Client: The target is toxin RelG: MSGYELRITSSAAKSLMKLPRVEQKRIRTAVDALPADPRPHGVTKLSGTTDSYRIRVGNYRIVYTIDDGELIIVVVRIGHRKEVYNR

The starting nanobody is: EVQLLESGGGEVQPGGSLRLSCAASGFTFDTLWDSWYRQAPGKQREWVSHIHDYGDTGYAESVKGRFTISRDNAKNTLYLQMSSLRAEDTAVYYCARYKLRGSIYEAVWGQGTLVTVKP

Folding the sequences together gives this model.
Amino acid sequence: MSGYELRITSSAAKSLMKLPRVEQKRIRTAVDALPADPRPHGVTKLSGTTDSYRIRVGNYRIVYTIDDGELIIVVVRIGHRKEVYNR
Amino acid sequence: EVQLLESGGGEVQPGGSLRLSCAASGFTFDTLWDSWYRQAPGKQREWVSHIHDYGDTGYAESVKGRFTISRDNAKNTLYLQMSSLRAEDTAVYYCARYKLRGSIYEAVWGQGTLVTVKP
Repeated sequence: MSGYELRITSSAAKSLMKLPRVEQKRIRTAVDALPADPRPHGVTKLSGTTDSYRIRVGNYRIVYTIDDGELIIVVVRIGHRKEVYNR
Repeated sequence: EVQLLESGGGEVQPGGSLRLSCAASGFTFDTLWDSWYRQAPGKQREWVSHIHDYGDTGYAESVKGRFTISRDNAKNTLYLQMSSLRAEDTAVYYCARYKLRGSIYEAVWGQGTLVTVKP
């Protein structure tokens, strides 16, 4: 098998499960696309971290890491824009 | 020990139909959602479809209206009904499920089943 392996932390999964189903579906679609396109258009690389990235899905942000050596993506945080970044 | 086994691939004419199956054996998984992916020769693996544990589905734009994902929890089996098949659908199709290990869900993949659409 080629491409990246996708992993999701249990805390990110719990955050996802709390959301309305419409948002869960949108976020799942975006997460499932990451192995084929780990740095999609519009992605933000987070400064001060090792290979952490953020994408937008509606009013939500998905934070994940990419390990290009091991070909692993780990989704570490899923949160509402106001809760994570907007003050 | 834990395996996902895809079946149902084969050769089919354009416009034809196939149903792929993905049977899980071994341990019971704690899964977030089940997915189908495909990989054509010389191309990267691409997502095809998913089904959430509460039944909602998603599809890649290239297959919407032609493919249907479903699941039979009693048989621990995931399905992909493919219709109106086209040459560009030729690929090895893989199913994926997530396994919880510690605090991380990891995707587990099957071995793949080849679908060939020949004119």

Consultant: All the structures and effects here are computed, from predictions of the binding interface, rather than measured.

Client: Numbering each chain sequentially, what does the binder change Y105L do in round one?

Consultant: It brings a large predicted loss. In CDR3, Y105 lies against target I8, S10 and A13 and shares a backbone hydrogen bond with I8. With leucine, no reliable complex emerges, suggesting that the ring helps seat the loop.

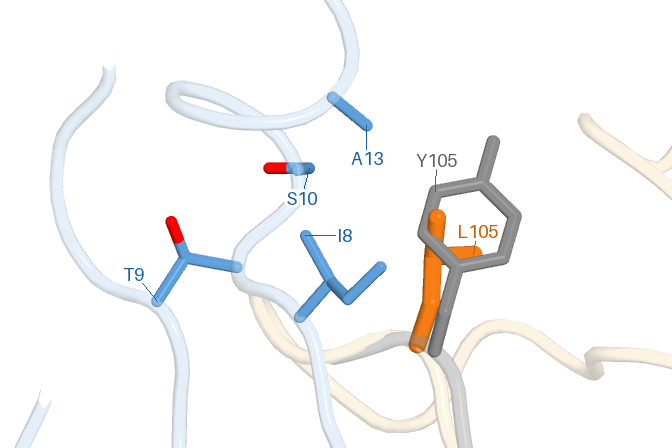
Y105L beside target I8, T9, S10 and A13, with the old side chain gray, the new orange and target residues blue. Throughout, dashed lines are the polar contacts of just the one model drawn; the text follows the consensus of the predictions, so the two can differ.

Client: What about Y98A?

Consultant: Predicted affinity is far lower than for the starting design, our reference. This CDR3 tyrosine touches L6 and I8 on a target strand. Alanine probably leaves that hydrophobic patch uncovered, though the binder's placement is too uncertain to tell.

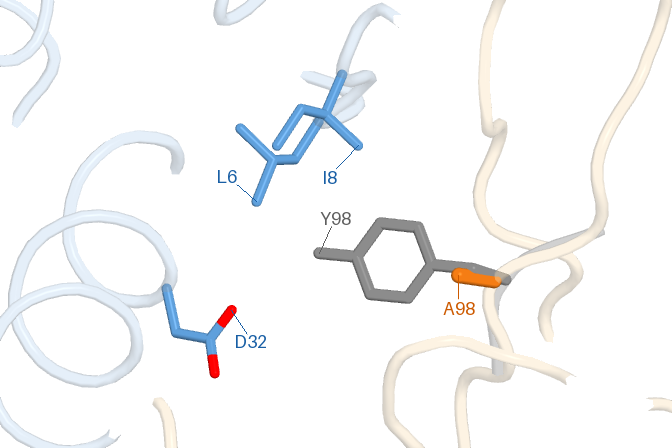
Y98A with target L6, I8 and D32.

Client: And Y54D, in CDR2?

Consultant: Predicted binding is about the same. Tyrosine rests against R21 on a target helix; aspartate keeps that contact and adds a salt bridge. The cost of shedding water may offset the attraction. Y54 stays.

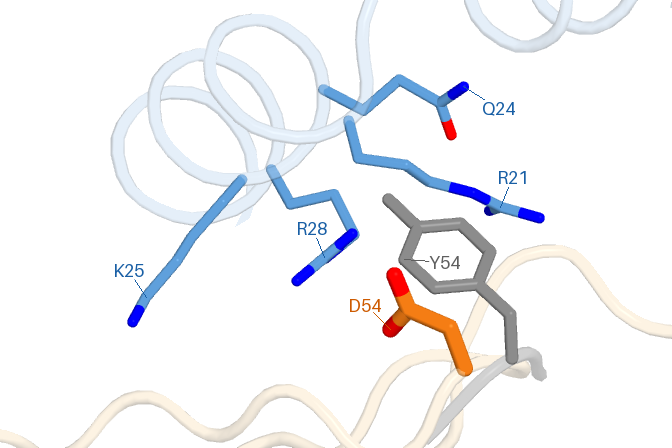
Y54D with target R21, Q24, K25 and R28.

Client: How does Y105S fare?

Consultant: It is predicted to bind far worse, with no dependable placement. Serine has a hydroxyl but no ring to span target I8, S10 and A13. Together with leucine, it suggests that a broad aromatic surface matters here.

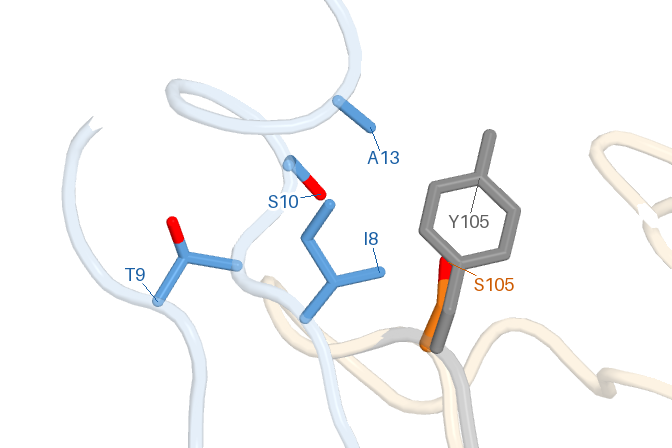
Y105S with target I8, T9, S10 and A13.

Client: What happens with H52D?

Consultant: A predicted gain makes this the new reference. The CDR2 histidine touches target M17 and R28. Aspartate gives up M17 but forms a salt bridge with R28, while binder D56 gains one with target R21. Negative charge appears to suit this spot on the basic helix.

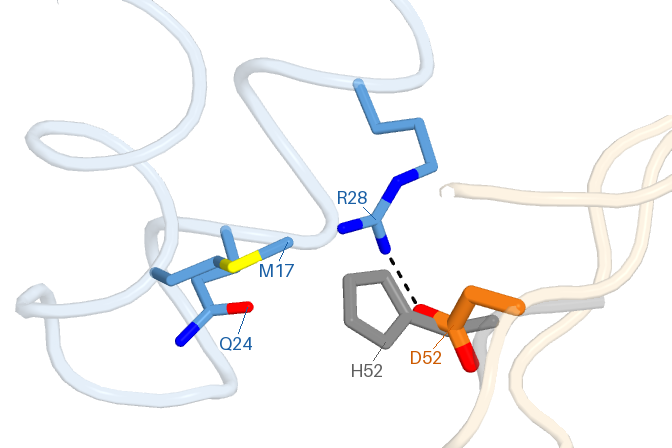
H52D with target M17, Q24 and R28.

Client: With D52 in place, what does Y98L do?

Consultant: It leaves predicted affinity roughly level, so Y98 stays. Here tyrosine only grazes target L6, and leucine brushes L6 and I8. Binder W47 gains contact with target T29, while binder I104 loses target T9. Leucine may supply enough bulk where alanine does not.

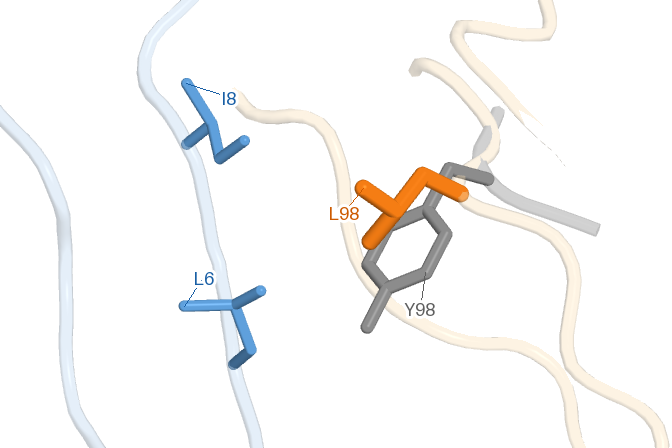
Y98L with target L6 and I8.

Client: Round seven is D53R. How does it compare?

Consultant: It is predicted to bind better and joins the reference. Aspartate at this CDR2 position has no lasting target contact, whereas arginine reaches target M17. Binder W33 also gains packing against target D32, to which binder S35 and Y37 now hydrogen-bond. The benefit may come partly from a better-seated interface.

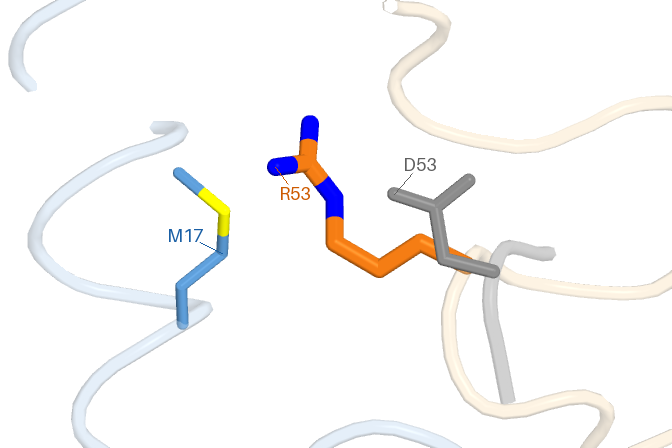
D53R with target M17.

Client: And S103D, in CDR3?

Consultant: The prediction hardly moves, and S103 stays. Both residues hydrogen-bond to target S10 through their backbone, which probably explains why the side chain matters little.

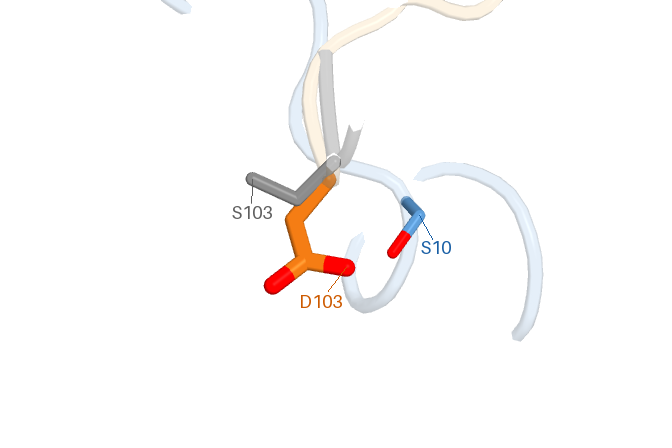
S103D with target S10.

Client: What does W33I do in CDR1?

Consultant: The predicted loss is large. Tryptophan nestles among target I8, L16, R28, V31 and D32, spanning strand and helices, and hydrogen-bonds to D32. Isoleucine yields no trustworthy complex, plausibly because its side chain can neither fill that space nor donate the bond.

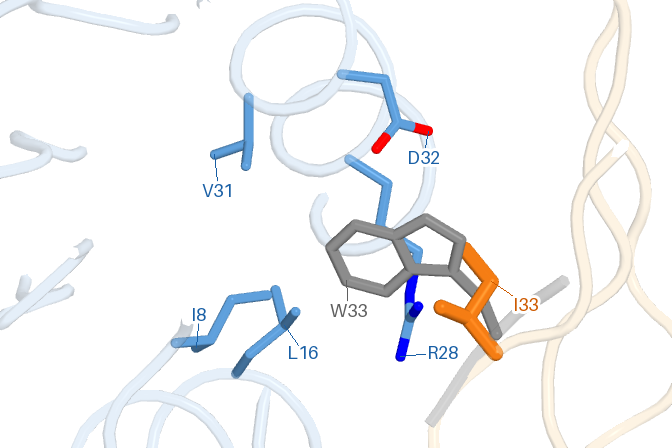
W33I with target I8, L16, R28, V31 and D32.

Client: How about H50R?

Consultant: Predicted affinity is much lower. The CDR2 histidine hydrogen-bonds to target R28 and D32 and leans on R28 and T29. Arginine forms a salt bridge with D32 but brings positive charge close to R28. Binder L32 also loses target I8, and binder W33 loses target V31 and its hydrogen bond to D32. Repulsion and crowding likely outweigh the bridge.

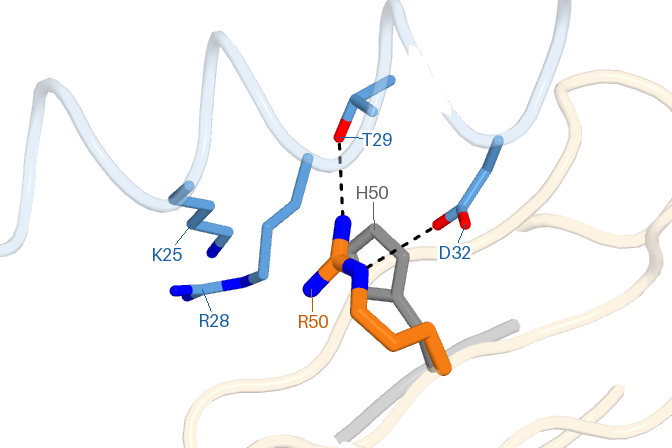
H50R with target K25, R28, T29 and D32.

Client: What comes of K99E?

Consultant: Predicted affinity is higher, and the reference now carries E99 alongside D52 and R53. Neither residue at this CDR3 position makes a steady target contact, so contacts do not explain the gain. Longer-range electrostatics is one possibility.

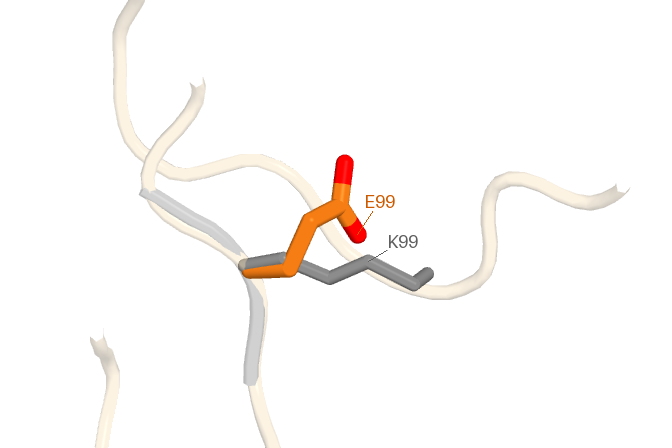
K99E, with no target residue close enough to be drawn.

Client: And D56W, in CDR2?

Consultant: That variant is predicted to bind worse. Aspartate has a salt bridge with target R21 and a backbone hydrogen bond to R28; tryptophan merely rests on R21. Binder W33 gains target L16, but L32 and W33 lose the same contacts as with H50R. Bulk seems a poor substitute for these polar links.

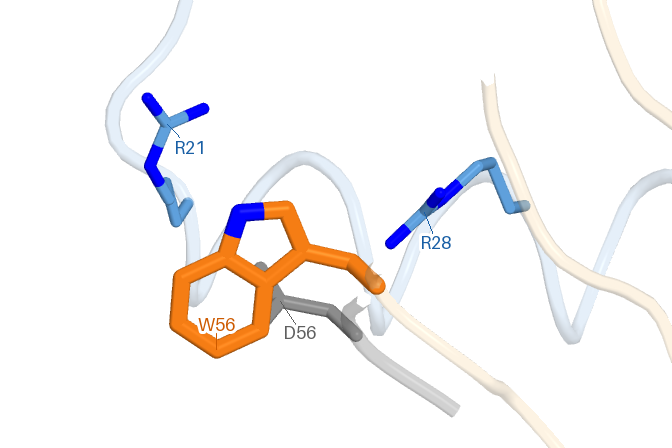
D56W with target R21 and R28.

Client: Round thirteen is Y98I. What is the result?

Consultant: A predicted loss. Tyrosine's contact with target L6 gives way to a glancing touch on I8, while binder I104 loses target T9 and binder W109 loses target E5. Isoleucine branches nearer the backbone than leucine and may fit less well, although the two are judged against different references.

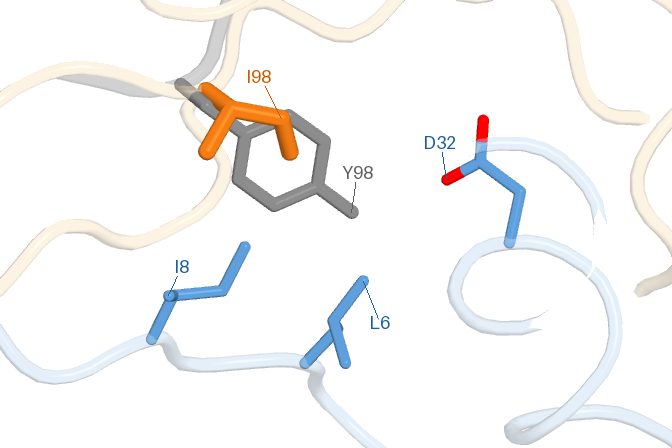
Y98I with target L6, I8 and D32.

Client: What about Y98K?

Consultant: There is no clear predicted gain or loss, so Y98 stays. Lysine lies along target L6 and I8 and forms a salt bridge with D32. Binder W33 and H50 add packing against target L16 and D32, respectively. Its long chain may stand in for the ring, with the cost of burying a charge cancelling the extras.

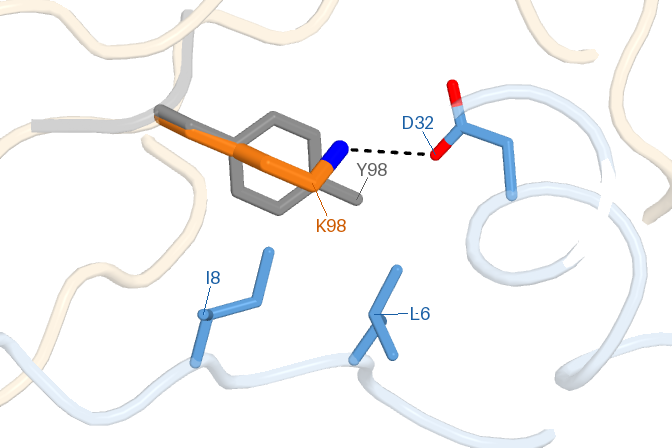
Y98K with target L6, I8 and D32.

Client: How does I104Y compare?

Consultant: It is predicted to bind about equally well and is not kept. The CDR3 isoleucine covers target R7 and T9. Tyrosine also reaches I8 and V74, but binder E106 loses its packing against R7, possibly an even trade.

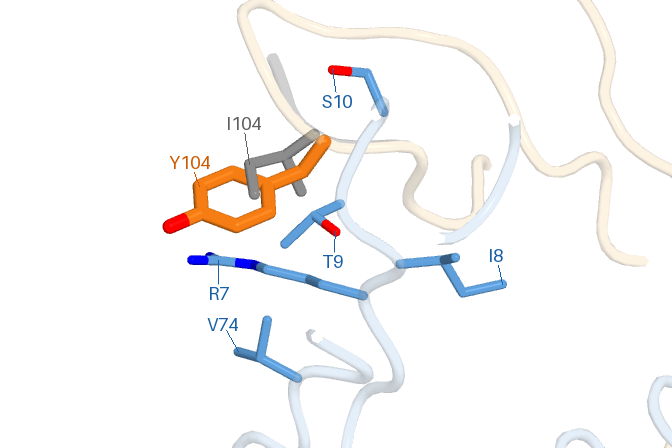
I104Y with target R7, I8, T9, S10 and V74.

Client: And G58V?

Consultant: Predicted affinity is lower. The CDR2 glycine only skims target K25, and valine makes fuller contact. However, binder L32 loses target I8, and binder W33 loses target V31 and its hydrogen bond to D32. The added bulk may nudge CDR1 out of place.

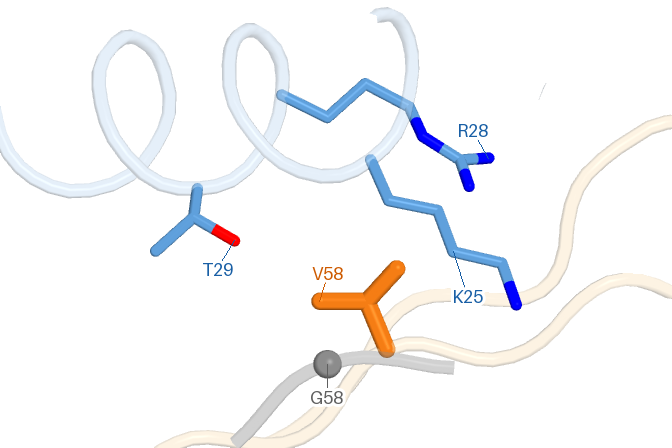
G58V with target K25, R28 and T29.

Client: What does H50Q do?

Consultant: Predicted binding is essentially unchanged, and H50 stays. Glutamine preserves the hydrogen bonds to target R28 and D32, adding others to T29 and to the backbone of R28 and T29, but loses packing against T29. Set beside arginine, it suggests that a moderately sized, neutral polar residue suits this site between opposite charges.

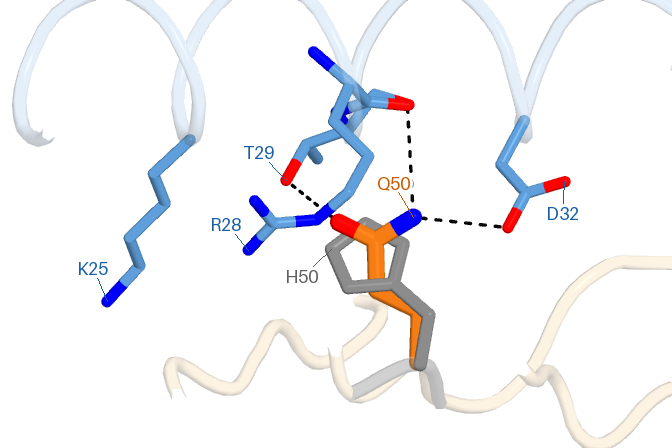
H50Q with target K25, R28, T29 and D32.

Client: Which design ranks highest overall?

Consultant: H52D/D53R/K99E, which is predicted to bind far better than the start: EVQLLESGGGEVQPGGSLRLSCAASGFTFDTLWDSWYRQAPGKQREWVSHIDRYGDTGYAESVKGRFTISRDNAKNTLYLQMSSLRAEDTAVYYCARYELRGSIYEAVWGQGTLVTVKP

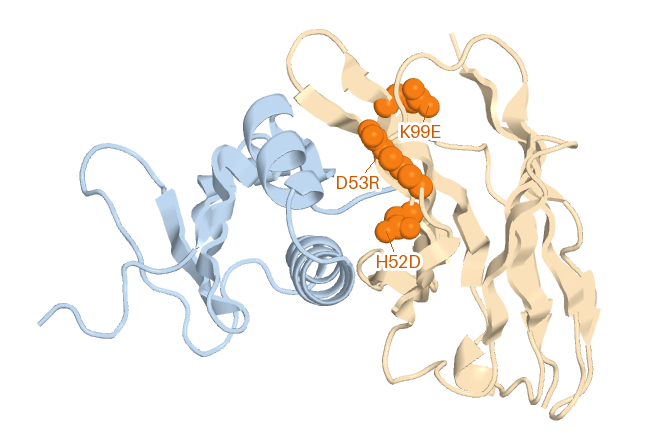
The whole final complex, with the target pale blue, the binder pale orange and the H52D/D53R/K99E side chains as orange spheres.

Client: So what does this target want from a binder?

Consultant: The predictions favor aromatic anchors: binder W33 between target I8 and the helix bearing R28 and D32, and binder Y105 against target S10 and A13, its backbone paired with I8. They favor acidic binder residues at 52 and 56, facing target R28 and R21, and arginine at 53, reaching target M17. Glutamate is preferred to lysine at 99, for unclear reasons. Binder position 50 accepts histidine or glutamine, and 98 accepts tyrosine, leucine or lysine.

They disfavor shrinking the anchors, alanine or isoleucine at 98, arginine at 50, and added bulk at 56 or 58. An extra contact or salt bridge alone does not ensure a predicted gain, particularly when binder L32 and W33 lose contacts in return.